A glutamine on a loop, flanked by helices rich in leucine, marks the site on this target, a DNA-binding protein from unclassified Candidatus Micrarchaeota. A 74-residue minibinder is edited against it, and each variant is compared with its parent, the best design so far. Every structure and change in binding here comes from computation, not measurement.

Target: MGDEEEAQAERQKKLHAYLARMNENAAEEEKKKQLLAKLVDEKAFDRLMNVRIGHDELYNGVISLLVRLANAGQIKGKLNEEQVVKLLSTLTEREVPKIQFKRK

Starting binder: MSKEELKEKVKEKLREHGVSELAIKLMDVMAEIYMEQDISPEEFALRLLKTGFILNDENVEPAEELLEEILAEQ

A model of the two together, with the target as the first chain:
């Protein structure tokens, strides 16, 4: 008698936790986009939306960097696309050993 | 002291303070943006120091002291 009720309660608890996580993630993404729209121009924003599709970790890295600087009052105005591309390039430019291949 | 000379001295101070090379490279990109702003060389250098610490996930408290050290070295 209690086993089926406990199992149903557990499924409802898991469902509620899943829905809460999904709602939290959506709200965080909307906040990131709102902040980004204040920190970069339209072309830079579009560039970052494209990066998000294929490179979610890189997208979140750039946003974290910009938000930290903005919260500390270090950003005046908006970054343009060229500046955002330089940040993206720098974040992907890890120490990569120079590979010397000779072609014949 | 020019903004370009101050930028190089800021990089040296941040390295001595243990700021990562990644954070310094990112700060260097931000320096291009700050260079176009109508701010004094001293304010430029202070902003770079704070930027370097923020990008290294550190407190910016040392930035003013390090600026004073840079200015005293000339």
């Amino acid at each position: 008698m209690g086993d089926e009720e406990e199992a149903q309660a557990e499924r409802q608890k898991k469902l509620h936790a899943y829905l809460a996580r999904m709602n939290e993630n959506a709200a965080e993404e909307e906040k990131k986009k709102q902040l980004l729209a204040k920190l970069v121009d339209e072309k830079a924003f579009d560039r970052l939306m494209n990066v998000r599709i294929g490179h979610d970790e890189l997208y979140n890295g750039v946003i974290s960097l910009l938000v930290r600087l903005a919260n500390a009052g270090q950003i005046k105005g908006k970054l343009n696309e060229e500046q955002v591309v330089k940040l993206l390039s720098t974040l992907t430019e890890r120490e990569v050993p120079k590979i010397q291949f000779k072609r014949k | 002291m020019s903004k370009e000379e101050l930028k190089e001295k800021v990089k040296e101070k941040l390295r001595e303070h243990g700021v990562s090379e990644l954070a310094i490279k990112l700060m260097d990109v931000m320096a291009e943006i700050y260079m176009e702003q109508d701010i004094s060389p001293e304010e430029f250098a202070l902003r770079l120091l704070k930027t370097g610490f923020i990008l290294n996930d550190e407190n910016v408290e040392p930035a003013e002291e390090l600026l004073e050290e840079i200015l005293a070295e000339q």

## Variant 1

Problem: Characterise the predicted outcome of K25E, I33H, R47K and I54T. Binder K25 grazes target T90 and E93, I33 packs against target L79 and Q83, R47 against target K76, and I54 against target R68, L69 and A72.

Solution: Modelled binding is essentially unchanged, so the parent stays. E25 pairs with target R94, while H33 and T54 hydrogen-bond to the target's K76 backbone and Q74, respectively. These gains may offset lost packing and the broken salt bridge from binder D57 to target R68.

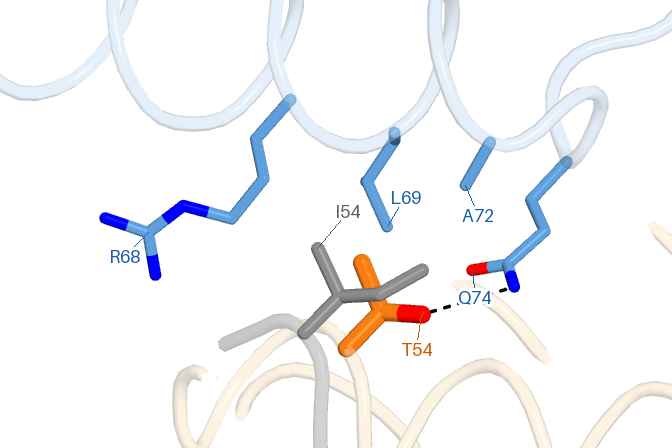
I54T beside target R68, L69, A72 and Q74, with the old side chain gray, the new one orange and target residues blue. The close-ups each come from a single predicted structure, whose polar contacts are dashed; the text goes by what most predictions agree on, which may be fewer bonds.

## Variant 2

Problem: Binder L22, in helix 2, only brushes target T90. Does L22F make a better or worse binder?

Solution: A worse one, by prediction. The ring reaches target T90, L91 and R94, while binder E32 stops packing against target K86. The contacts do not clearly explain the decline.

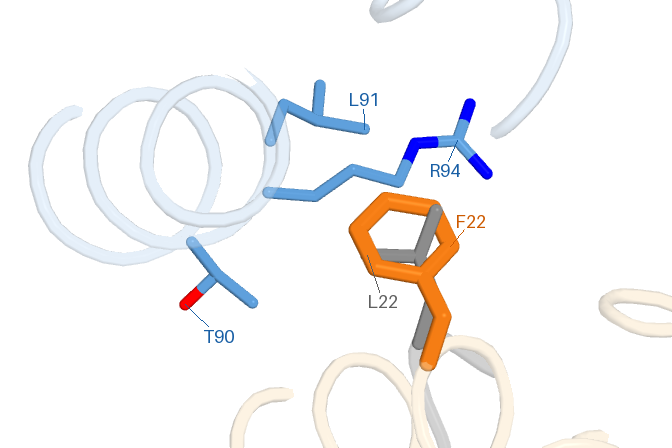
L22F with target T90, L91 and R94.

## Variant 3

Problem: Binder R47, in helix 3, rests against target K76. With R47P, would the binder hold on more firmly?

Solution: No, less firmly in the model. P47 only skims target Q74. Proline lacks a backbone amide hydrogen and may unsettle the helix.

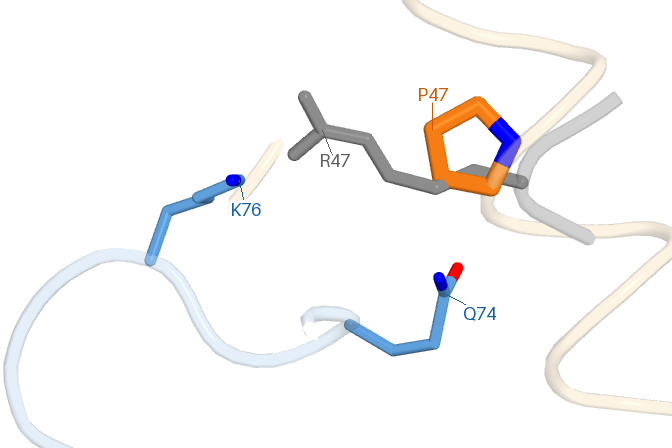
R47P with target Q74 and K76.

## Variant 4

Problem: Binder Y34, in helix 2, packs against target Q74 and hydrogen-bonds to its backbone. Does Y34H give better affinity than the parent has?

Solution: No, predicted affinity is about equal, and the parent stays. Histidine keeps the backbone bond, suggesting that either polar ring can serve.

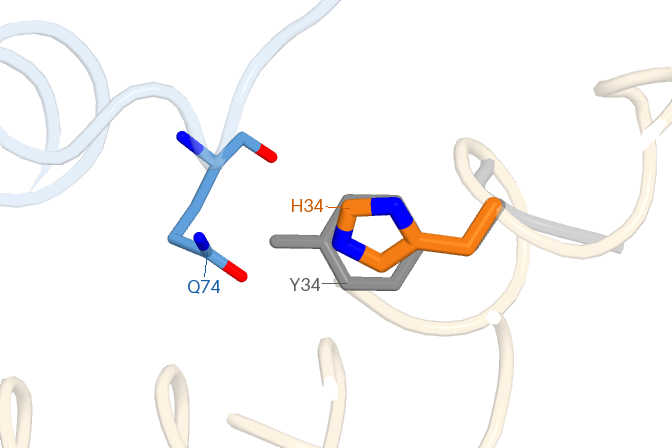
Y34H with target Q74, the old binder overlaid on the new pose.

## Variant 5

Problem: Predict the consequence of H17N, R47K, T51A and D57I. Binder H17 has no stable target contact, R47 meets target K76, T51 meets target L69, and D57 forms a salt bridge with target R68.

Solution: Engagement is predicted to weaken. K47's backbone and binder Y34 gain hydrogen bonds to target Q74, but A51 and I57 hardly reach the target. No single replacement can be blamed.

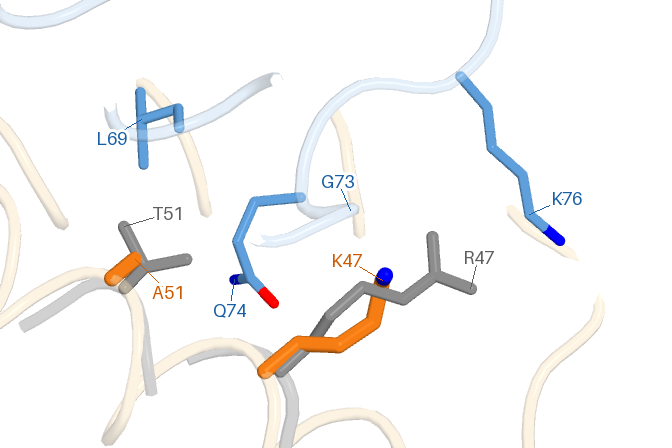
R47K and T51A with target L69, G73, Q74 and K76.

## Variant 6

Problem: Binder M30, in helix 2, packs against target L69. Characterise the outcome of M30F.

Solution: Predicted binding improves, and this variant becomes the parent. F30 contacts target L66, L69, I75, L79 and L87. The broad, rigid ring probably fills a hydrophobic pocket that methionine only partly occupies.

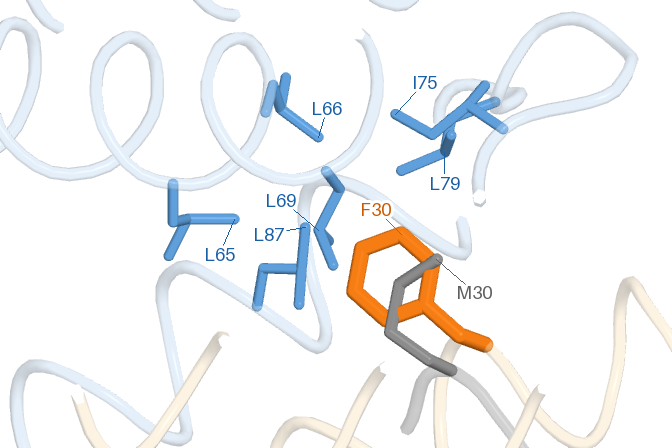
M30F among target L65, L66, L69, I75, L79 and L87.

## Variant 7

Problem: In this parent, binder K25 in helix 2 lies against target T90. Does K25R make a better or worse binder?

Solution: Neither; the prediction stays comparable, and the replacement is not kept. Arginine, also long and positive, makes the same contact.

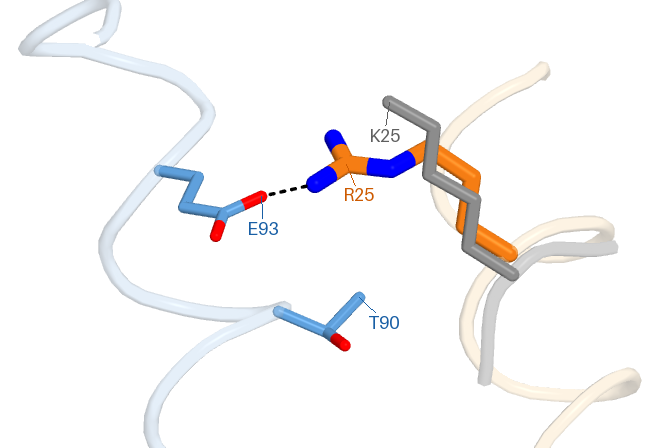
K25R with target T90 and E93.

## Variant 8

Problem: Binder L22 contacts target T90, F30 occupies the pocket, E32 pairs with target K86, and R47 grazes target Q74 and K76. With L22E, F30L, E32D and R47S, would the grip be firmer?

Solution: No, the computed grip is far weaker. E22 meets target R94, D32 keeps the salt bridge and S47's backbone bonds to target Q74, but L30 only brushes the pocket. Underfilling it is a plausible cause, though not an isolated one.

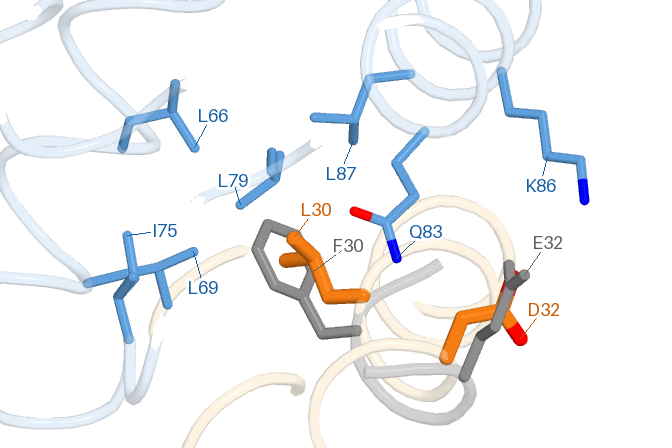
F30L and E32D with target L66, L69, I75, L79, Q83, K86 and L87.

## Variant 9

Problem: Do K25R, R47K, T51A and L71M raise affinity? Binder K25 touches target T90, R47 skims target Q74 and K76, and T51 touches target L69; L71, in helix 4, makes no lasting target contact.

Solution: Yes, predicted affinity is better, and all four pass into the new parent. R25 adds a salt bridge to target E93, while K47's backbone and binder Y34 gain hydrogen bonds to target Q74. These links may outweigh A51's reduced packing. Credit belongs to the set, since K25R alone is neutral and R47K and T51A also occur in variant 5.

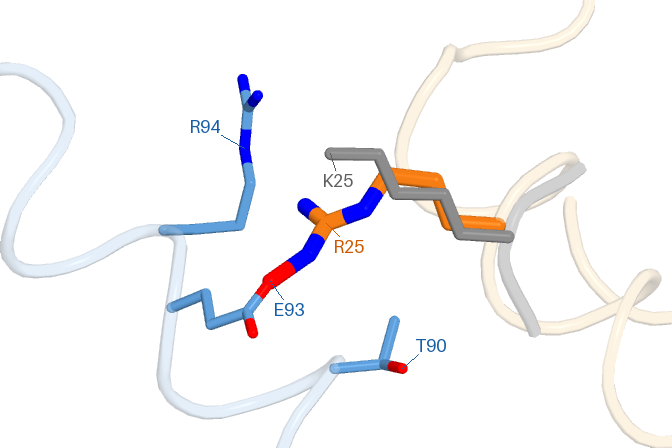
K25R with target T90, E93 and R94.

## Variant 10

Problem: Binder L26, in helix 2, sits against target L87, T90 and L91. Predict the consequence of L26H.

Solution: Much weaker engagement is expected. H26 finds no stable contact, the binder shifts, and its L22 and V29 lose contacts too. A polar ring probably suits this greasy patch poorly.

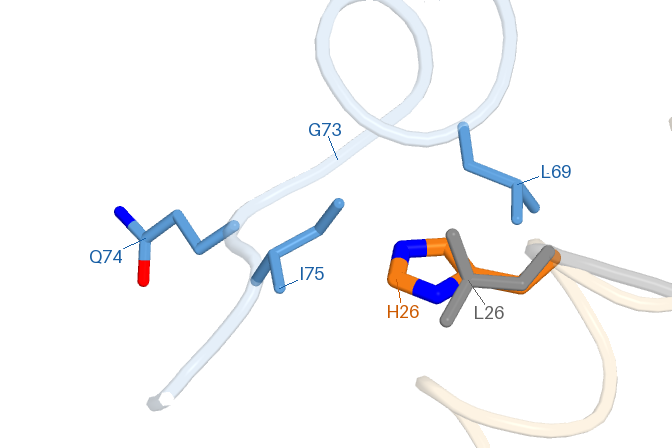
L26H with target L69, G73, Q74 and I75, the old binder overlaid on the new pose.

## Variant 11

Problem: Characterise the outcome of V29H, K50N, L55I and D57N. Binder V29 contacts target Q83, K86 and L87, K50 grazes target Q74, L55 contacts target L65, and D57 pairs with target R68.

Solution: Predicted binding holds level, so the parent stays. H29 hydrogen-bonds to target T90 and the K86 backbone. I55 meets target L69 and bonds through its backbone to target R68, perhaps helping to offset the salt bridge that N57 gives up.

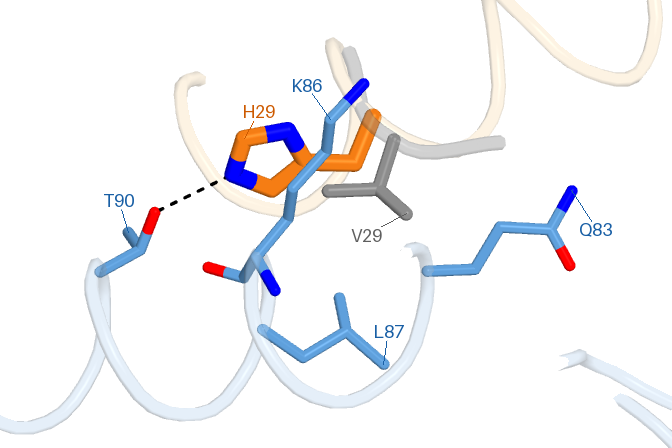
V29H with target Q83, K86, L87 and T90.

## Variant 12

Problem: Do L22D, R25Y, I54L and D57W make a better or worse binder? Binder L22 and R25 touch target T90, I54 touches target R68 and L69, and R25 and D57 pair with target E93 and R68, respectively.

Solution: A far worse one, as modelled. D22 pairs with target R94, and L54 and W57 spread over more target surface. However, both earlier salt bridges vanish and binder F30 loses target L87, which together may outweigh the gains.

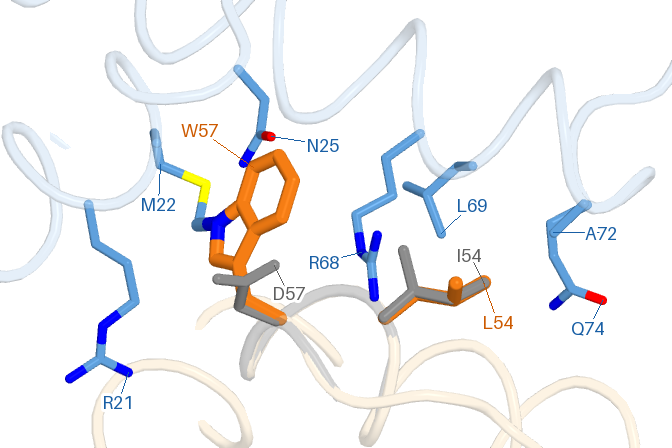
I54L and D57W with target R21, M22, N25, R68, L69, A72 and Q74, the old binder overlaid on the new pose.

## Variant 13

Problem: Binder Y34 now packs against target Q74 and hydrogen-bonds to its side chain and backbone. With Y34L, would the binder hold more firmly?

Solution: No, far less firmly, by prediction. L34 scarcely reaches target Q74, the pose moves, and binder L26, V29 and F30 each lose some packing. Unlike tyrosine and histidine, leucine has no side-chain hydrogen bond to offer, so an anchor is probably lost.

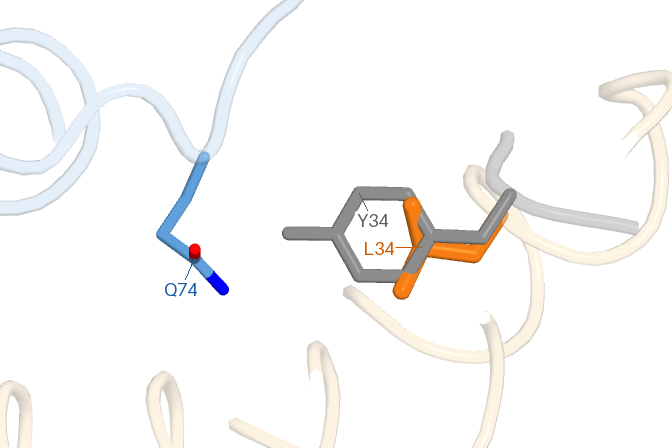
Y34L with target Q74.

## Variant 14

Problem: Binder R25 leans on target T90 and pairs with target E93. Does R25Y alone give better affinity?

Solution: No, computed affinity is poorer. Y25 lies against target R94 instead. Losing both the T90 contact and the charge pair is the likely cost.

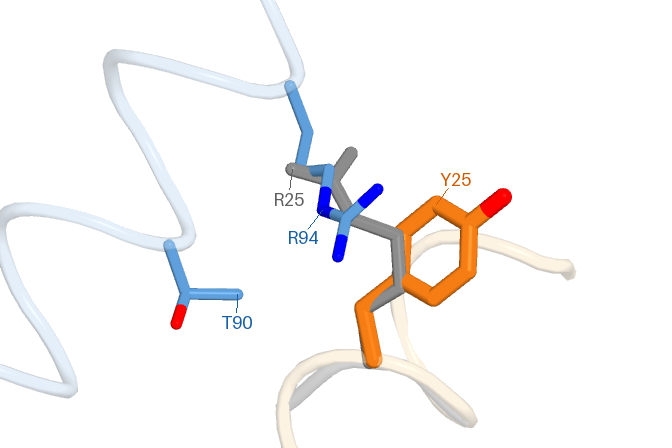
R25Y with target T90 and R94, the old binder overlaid on the new pose.

## Variant 15

Problem: Binder D57, in a loop, forms a salt bridge with target R68. Predict the consequence of D57Q.

Solution: Little change in engagement is expected, and the parent stays. Q57 still rests against target R68, suggesting that the charge is dispensable.

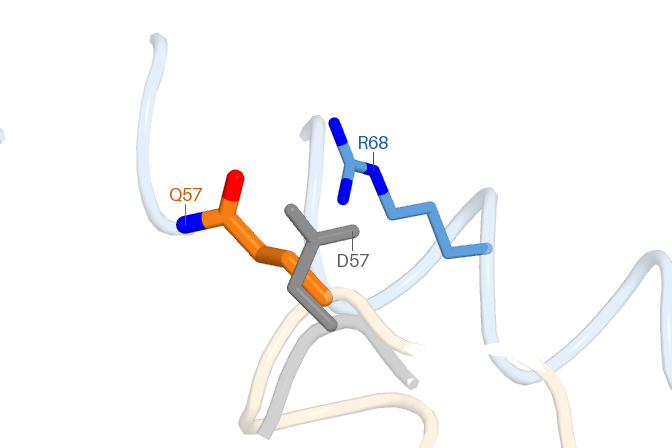
D57Q with target R68.

## Variant 16

Problem: Characterise the outcome of R25Q, E32Q, I33F and A51P. Binder R25 and E32 pair with target E93 and K86, respectively, I33 contacts target L79 and Q83, and A51 brushes target L69 and Q74.

Solution: Predicted binding is severely impaired. The model cannot place the binder reliably, so no contacts explain the result. Lost charges, a bulkier residue 33 and a proline within helix 3 could all contribute.

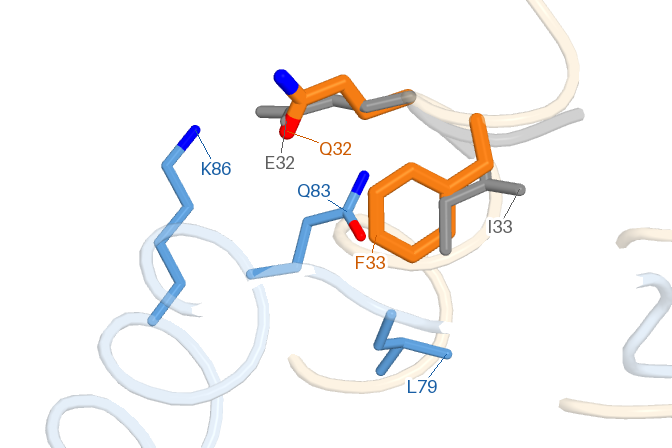
I33F and E32Q with target L79, Q83 and K86, the variant overlaid on the parent's pose.

## What the target wants

The best design is variant 9, carrying K25R, M30F, R47K, T51A and L71M. It is predicted to bind far better than the start, with a confidently modelled interface.

Final binder: MSKEELKEKVKEKLREHGVSELAIRLMDVFAEIYMEQDISPEEFALKLLKAGFILNDENVEPAEELLEEIMAEQ

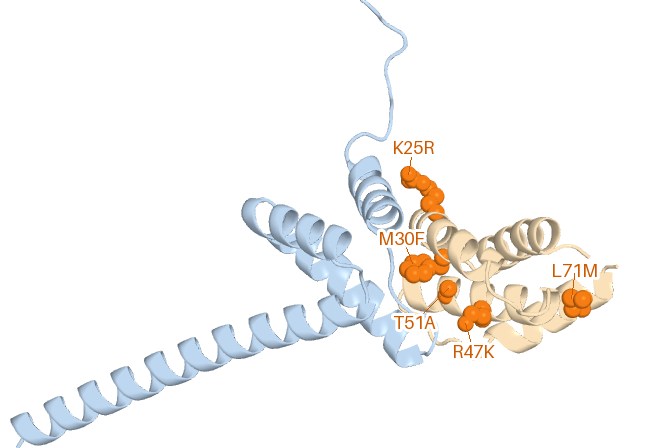
The final complex, with the target pale blue, the binder pale orange and side chains that differ from the start as orange spheres.

The predictions favor an interface carried by binder helix 2. They call for leucine at 26 against target L87, T90 and L91, phenylalanine at 30 in the hydrophobic pocket, and a hydrogen-bonding ring, tyrosine or histidine, at 34 beside target Q74.

Around this core, the favored design pairs binder R25 and E32 with target E93 and K86, while binder V29, I33, I54 and L55 supply nonpolar packing. Binder position 57 tolerates neutral glutamine.

The predictions disfavor histidine at binder position 26, leucine at 34, aromatic rings at 22 or 25, proline in helix 3 and, less certainly, leucine at 30. Extra contacts alone do not ensure stronger predicted binding.